Q: What surface does this 65-residue minibinder cover on its target, the DNA double-strand break repair Rad50 ATPase from Alphaproteobacteria?

The target is: MAGLNAEIRAQSEEAVEEKCRETSEALTAANARMAAYEKEVAVLQRVTTALENARSEAQELYLKPVMAELGPLLRLLFDDVAITFDDKTLLPQTILRNGQEEDVDRLSGGMREQLSVLTRLAFARLLARDGRPAPVILDDALVYSDDDRIEKMFDALHRQSRDQQIIVFSCRQRAFQKLGGNVLQMTDWQP

The starting binder is: SFRSLFASLMKPLLRPLMKRALKEAFEIVDELVDDDDDDDDEEEKKRLKAKTKIRLRKMFSPFFS

Modelled complex:
């Protein structure tokens, strides 16, 4: 009886010890896997924060100042106008005009052209305020504009030209003669 | 399109800011991977850094193209 009981205890202790070792190894592996997941989550969280901070900085340093320059120009041509931007891309999505919202990709050719000119003026004005003046180059602009909008556009160009060089390439010479600019052949050291 | 023009004018202004953000994200990845003291497998650390940085470049690619 005593020898058999001692043998049963020895085998039972060996089996328990093996089970303990197996369980400890499984726990260690599970803990390592958890630590790897937690590290991955921490990296993704830090990257997400960096991206959100960069987007917020872009909104404050570039989008808001561009709109501060573009807003007055828009009000010269359009009544009750606003541009809505995508929160993630910071790109224009819709334009609200006279209570009606329209996708910026579905604008008429004339309106798209006018917005394009005004946007180039606004960006150039922003760059000039930051000590980076550059001429605004308009290549055959206003081809699709009606007469009323052409006149309003000339008012915007004239006001902007006080602070900024504007170079226009156009085959509509009669329409641009009223603007009073110098007629130049292209002799270009700017890119 | 108007959206396309706006993007082309905005991207050069955003590019330095996005480049700085990507560099910061790479530094975070390097710091967190190198601080793993439970495993001295330098090859596995290298692989994890490279995999994560490829993913980060893809996330930032709309701002550089």

A: It lies along a target helix bearing Val43, Val47 and Ala54, and reaches a hydrophobic patch around Tyr62, Pro92 and Phe123. The binder has two helices joined by an acidic loop, and the first makes most of the contacts. All structures and outcomes here are computed predictions, with nothing measured in a lab. Edited residues are always the binder's, and the partners they touch are the target's.

Q: Phe2 rests against Ile83, Pro92, Val104, Leu115 and Thr119, while Asp39 and Phe63 have no steady partner. Does Phe2→Tyr + Asp39→Ser + Phe63→Tyr enhance predicted binding?

A: No, it is essentially unaltered, so the starting design stays. Tyr2 hydrogen-bonds to Thr119 but leaves Ile83, perhaps an even trade. The other new residues make no lasting contact.

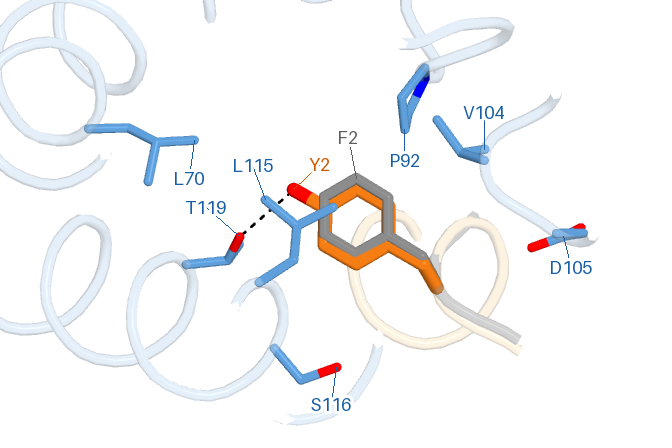
Phe2→Tyr near target Pro92, Val104 and Thr119, with the old side chain gray, the new one orange and target residues blue. These views use one predicted model apiece and draw its polar contacts as dashes; the text follows the consensus of the predictions, so the two can differ.

Q: Lys11 has no stable contact, and Thr52, on the second helix, only grazes Val43. Does Lys11→Tyr + Thr52→Met impair binding?

A: No, it improves predicted binding, and both edits carry forward. Tyr11 meets Leu91 and hydrogen-bonds to the backbone of Thr89, while Met52 reaches Glu40, Val43 and Leu44. Either could help by covering more surface.

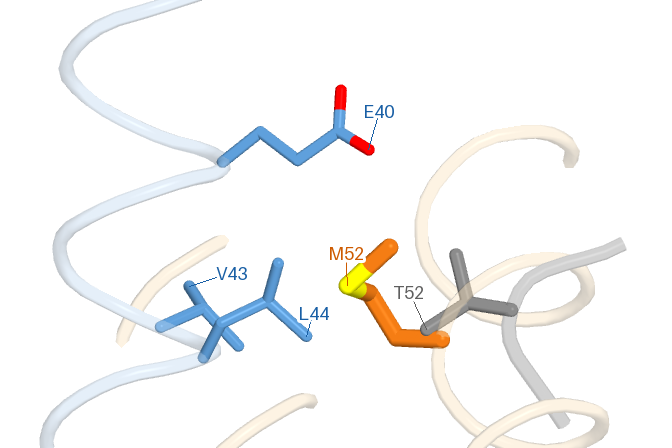
Thr52→Met beside target Glu40, Val43 and Leu44.

Q: Leu5 touches Ser116. Met10 and Leu13 share Tyr62 and Phe123, with Met10 also reaching Leu63 and Val66. Would you expect Leu5→Thr + Met10→Val + Leu13→Tyr to help engagement?

A: No, it should hinder engagement, and the mutant is dropped. Thr5 hydrogen-bonds to Ser116 and Tyr13 keeps its partners, but Val10 hardly reaches the target, and binder Phe6 loses Thr119 and Phe123. Valine may be too short for this patch.

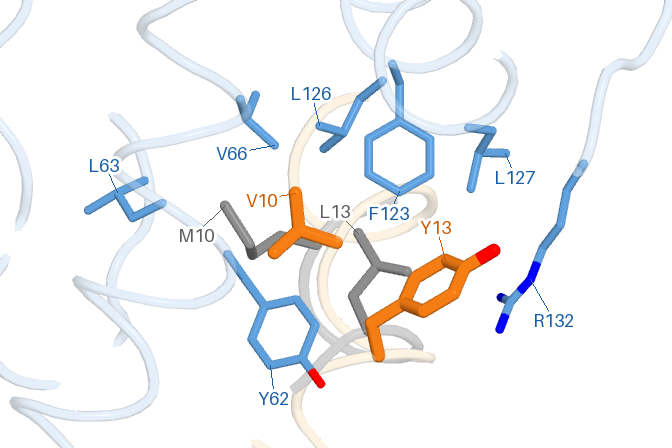
Leu13→Tyr and Met10→Val with target Tyr62, Leu63, Val66 and Phe123.

Q: Met10 remains in that patch, Leu14 lies against Ala58 and Tyr62, and Glu44 has no regular partner. What is your verdict on Met10→Phe + Leu14→Ile + Glu44→Gln: help, hindrance or neither?

A: A predicted help, making this the best design so far. Phe10 contacts Tyr62, Leu63, Leu90 and Phe123, Ile14 keeps the same neighbors, and Gln44 stays free. The larger ring plausibly fills the patch better, though its effect is not isolated.

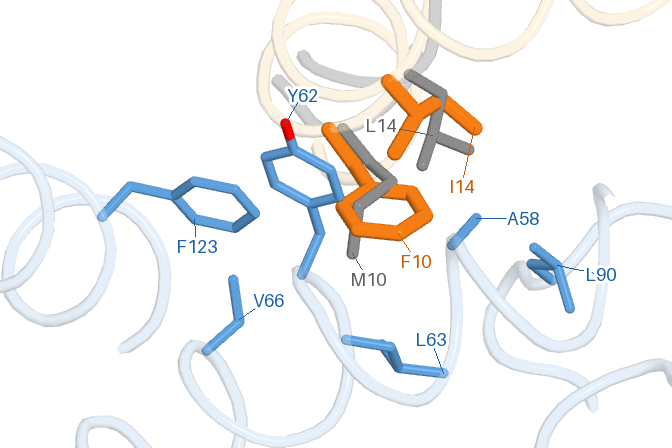
Met10→Phe and Leu14→Ile among target Ala58, Tyr62, Leu90 and Phe123.

Q: Arg3 forms salt bridges with Asp103 and Asp105, hydrogen-bonds to Pro92's backbone and touches Leu91 and Val104. Leu13 meets Phe123, and Met18 meets Ala54. Does Arg3→His + Leu13→Phe + Met18→Asp leave binding better or worse than the best design so far?

A: Far worse in the prediction, so it is discarded. His3 retains only Leu91. Phe13 adds hydrophobic contacts and Asp18 pairs with Arg55, apparently without compensating. Losing arginine's network may be costly, as may putting a charge where methionine lay.

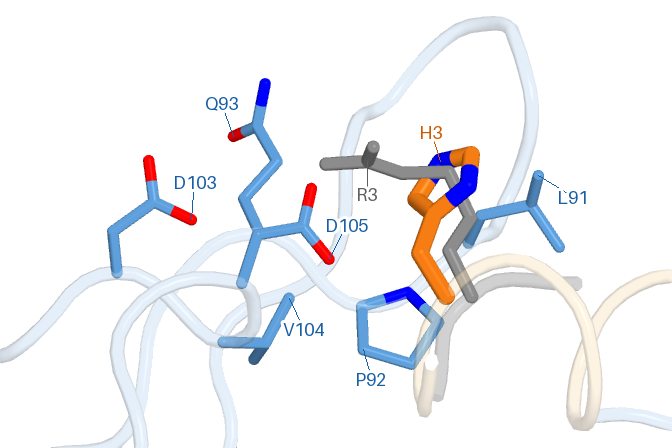
Arg3→His with target Leu91, Pro92, Asp103 and Asp105.

Q: Leu17 sits on Ala54, Glu57 and Ala58, Asp39 is free, and Met52 covers Glu40, Val43 and Leu44. What is the predicted binding consequence of Leu17→Ile + Asp39→Phe + Met52→Gln?

A: None. Ile17 adds Tyr62, Phe39 finds no partner, and Gln52 loses methionine's contacts. A gain and a loss might cancel, or both might be small. The edits are not kept.

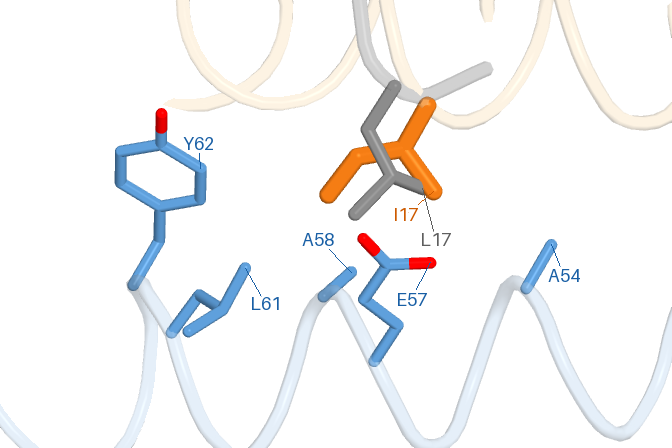
Leu17→Ile beside target Ala54, Glu57, Ala58 and Tyr62.

Q: Ile14 contacts Ala58 and Tyr62, and Met59 contacts Leu51. Does Ile14→Lys + Met59→Leu enhance binding?

A: No, it reduces modelled binding and is set aside. Lys14 leaves its hydrophobic partners to hydrogen-bond with Thr89's backbone, while binder Tyr11 loses its own bond there. Leu59 only brushes Val47. Lost nonpolar packing at either position could explain the decline.

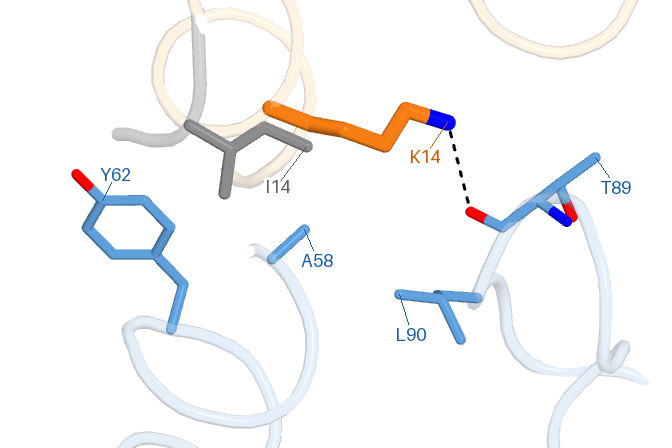
Ile14→Lys with target Ala58, Tyr62 and Thr89.

Q: Leu17 still lies on Ala54, Glu57 and Ala58, Ala25 skims Val47 and Ala50, and Asp40 in the loop holds nothing steadily. Does Leu17→Ile + Ala25→Gly + Asp40→Leu impair binding?

A: No, binding is predicted to improve, and this becomes the best design so far. Ile17 again adds Tyr62, Gly25 grazes Val47, and Leu40 settles against Ala32, Ala35, Ala36 and Lys39. Small alanines leave room for a leucine, so the loop probably gains a hydrophobic foothold, although the edits share the credit.

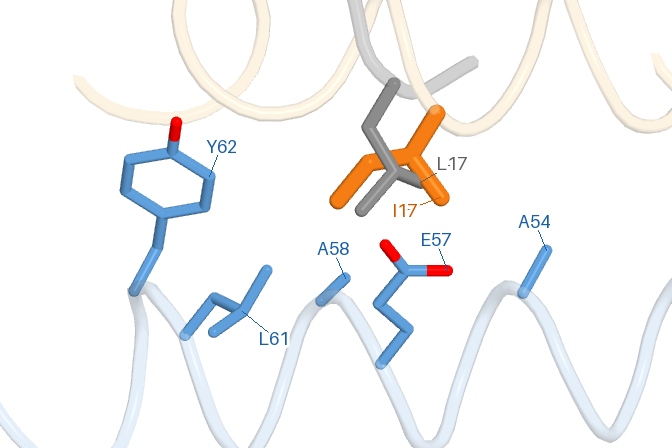
Leu17→Ile with target Ala54, Ala58, Leu61 and Tyr62.

Q: Arg3 has its salt bridges and backbone bond, Leu40 has that foothold, and Phe6 nestles among Leu63, Phe85, Pro92, Thr119 and Phe123. Would you expect Arg3→Leu + Phe6→Leu + Leu40→Phe to help?

A: No, it should hinder engagement severely, and it is rejected. Leu3 touches only Asp105, Leu6 only Pro92, and Phe40 only Ala35 and Ala36. An underfilled pocket at position 6 and lost polar bonds at position 3 are likely contributors.

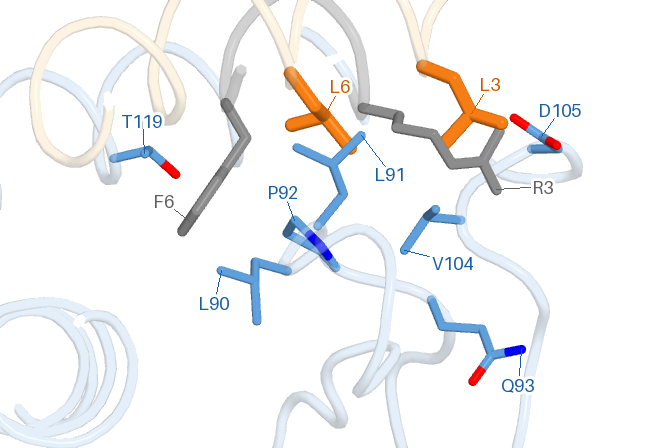
Phe6→Leu and Arg3→Leu near target Leu91, Pro92, Asp105 and Thr119.

Q: With Arg3 bridging to Asp103 and Asp105, and Asp39 now touching Asn31, is Arg3→Gln + Asp39→Asn a help, a hindrance or neither?

A: Neither, by prediction, so nothing carries forward. Gln3 gives up the salt bridges but keeps Leu91 and the bond to Pro92's backbone, and Asn39 stays on Asn31. That backbone bond, which histidine and leucine lack, may matter more than the charge.

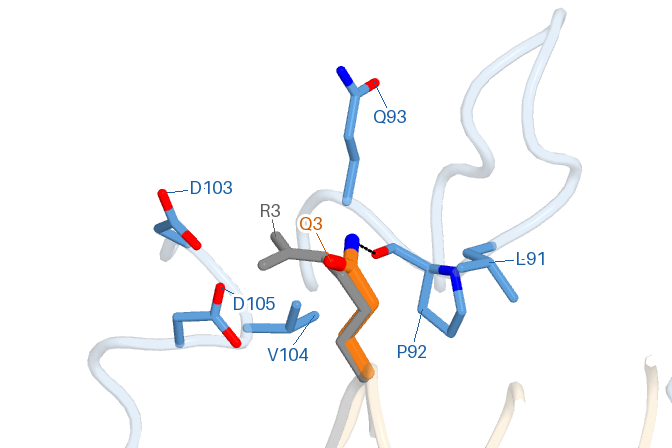
Arg3→Gln with target Leu91, Pro92, Asp103 and Asp105.

Q: Phe10 meets Tyr62, Leu63, Leu90 and Phe123, Tyr11 holds Thr89 and Leu91, and Phe63 touches Thr89. Tell me whether Phe10→Leu + Tyr11→Arg + Phe63→Tyr leaves binding better or worse.

A: Neither; computed binding looks about equal, and the design stays. Leu10 retains Leu90 and Phe123, while Arg11 scarcely reaches Leu91. Tyr63 lies against Leu51 and Lys88 and hydrogen-bonds to Arg55 and Lys88's backbone, possibly offsetting the losses.

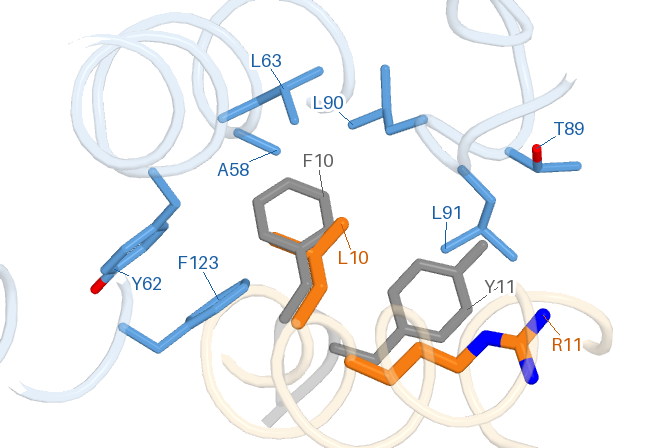
Phe10→Leu and Tyr11→Arg near target Tyr62, Thr89, Leu91 and Phe123.

Q: Phe6 fills its pocket, Ile17 spans Ala54, Glu57, Ala58 and Tyr62, and Arg20 pairs with Glu57. What verdict describes the predicted effect of Phe6→Met + Ile17→His + Arg20→Gly?

A: Decline. Met6 touches Leu91, Pro92 and Phe123 but misses Leu63, Phe85 and Thr119. His17 hydrogen-bonds to Glu57 while leaving both alanines, and Gly20 loses the salt bridge. Poorer packing is a likely cause, and glycine may also loosen the helix. The mutant is dropped.

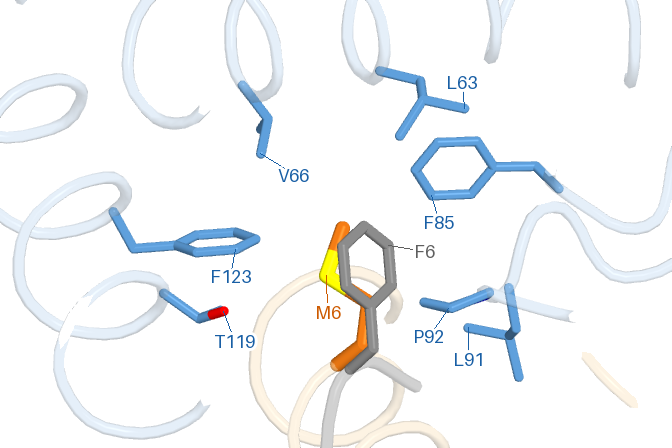
Phe6→Met among target Leu63, Phe85, Pro92 and Phe123.

Q: Asp39 touches Asn31, Lys46 has no steady partner, and Met52 covers Glu40, Val43 and Leu44. Does Asp39→Glu + Lys46→Glu + Met52→Gln enhance binding?

A: No, expected binding is about the same, and the edits are left behind. Glu39 shifts to Ala35, Glu46 stays free, and Gln52 keeps Glu40 and Val43. Methionine does not seem essential here.

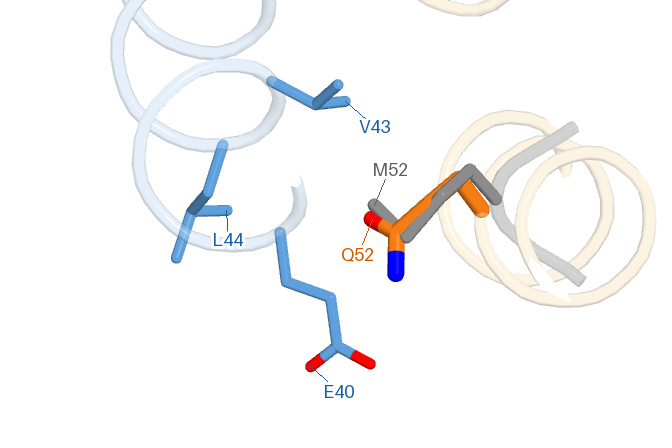
Met52→Gln beside target Glu40, Val43 and Leu44.

Q: Phe6 occupies its pocket, Val33 makes a backbone hydrogen bond with Lys39, and binder Arg55 leans on Leu44. Does Phe6→Val + Val33→Trp + Arg55→Tyr impair binding?

A: Yes, predicted binding is impaired, so the best design so far stands. Val6 reaches only Pro92, Trp33 meets Val43 in place of the backbone bond, and Tyr55 keeps Leu44. A smaller residue at position 6 again seems to leave the pocket unfilled, though tryptophan could also disturb its surroundings.

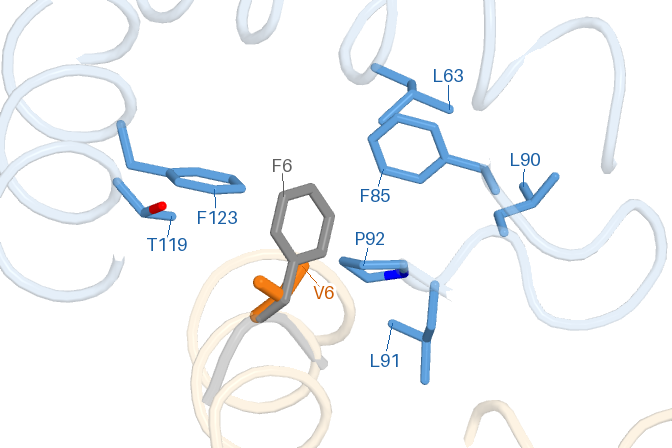
Phe6→Val among target Leu63, Phe85, Pro92 and Phe123.

Q: Tyr11 bonds to Thr89's backbone and touches Leu91, while Arg20 pairs with Glu57. Would you expect Tyr11→Phe + Arg20→Glu to help?

A: No, modelled engagement seems unaffected, and neither edit is adopted. Phe11 keeps Leu91 without the hydrogen bond, and Glu20 has no stable contact. Both polar interactions appear dispensable, perhaps because water can satisfy their partners.

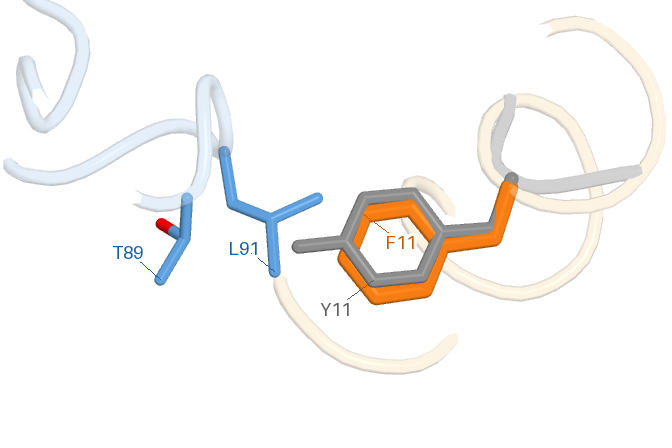
Tyr11→Phe beside target Thr89 and Leu91.

Q: Arg3 holds Pro92's backbone and the two aspartates, Phe6 sits in its pocket, and Phe63 rests on Thr89. What is your verdict on Arg3→Met + Phe6→Leu + Phe63→Asp?

A: A predicted hindrance, so it is not kept. Met3 retains only Leu91, Leu6 only Pro92, and Asp63 just skims Lys88 and Thr89. Losing both the aromatic ring at position 6 and the polar bonds at position 3 probably weakens this end of the helix.

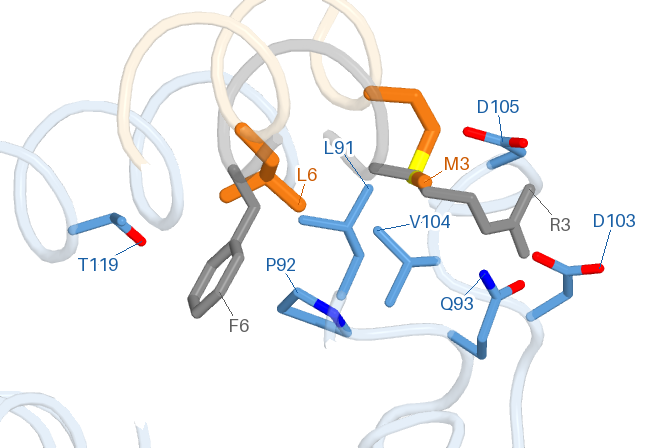
Phe6→Leu and Arg3→Met near target Leu91, Pro92, Asp103 and Asp105.

Q: Leu32 touches Ala42 and Val43 and makes a backbone bond with Lys39. Asp39 meets Asn31, and Phe60 meets Leu51. What is the predicted consequence of Leu32→Lys + Asp39→Thr + Phe60→Val?

A: None. Lys32 keeps Val43 and the backbone bond despite approaching the similarly charged Arg46, Thr39 moves to Ala35, and Val60 still reaches Leu51. These positions seem tolerant, and the design is unchanged.

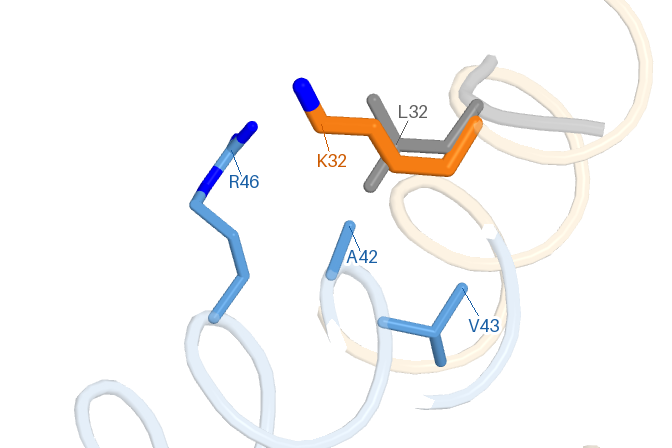
Leu32→Lys beside target Ala42, Val43 and Arg46.

Q: Which design comes out best overall?

A: The one carrying Lys11→Tyr + Thr52→Met, then Met10→Phe + Leu14→Ile + Glu44→Gln, then Leu17→Ile + Ala25→Gly + Asp40→Leu. Its predicted binding is far better than the starting design's, with a confidently modelled interface.

Its sequence is: SFRSLFASLFYPLIRPIMKRALKEGFEIVDELVDDDDDDLDEEQKKRLKAKMKIRLRKMFSPFFS

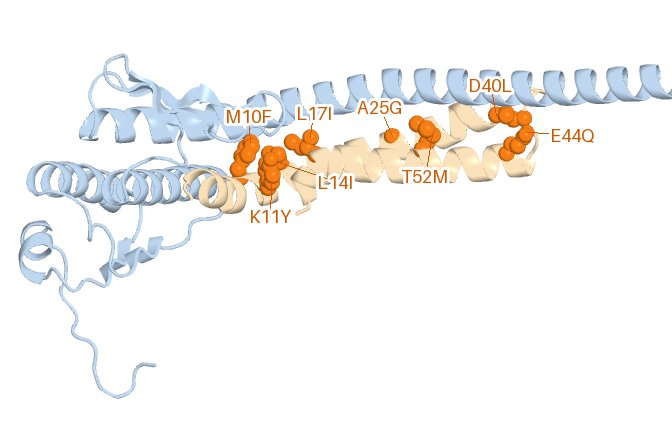
The whole final complex, with the target pale blue, the binder pale orange and side chains that differ from the start as orange spheres.

Q: What does this target want from a binder?

A: The predictions favor a hydrophobic face on the binder's first helix: phenylalanine at position 6 for the pocket lined by target Phe85, Pro92 and Phe123, a sizeable nonpolar residue at 10, and aliphatic residues at 14 and 17 against target Ala58 and Tyr62. Binder position 3 suits arginine or glutamine, which can hydrogen-bond to the target's backbone. Leucine at 40, tyrosine at 11 and methionine at 52 extend the interface in improved mutants, though the latter two tolerate replacement.

The predictions argue against shrinking binder Phe6, losing the backbone bond at 3, or placing valine at 10 or lysine at 14. Each of these comes with other edits, so the blame is inferred. Overall, they favor well-filled hydrophobic patches over any particular salt bridge.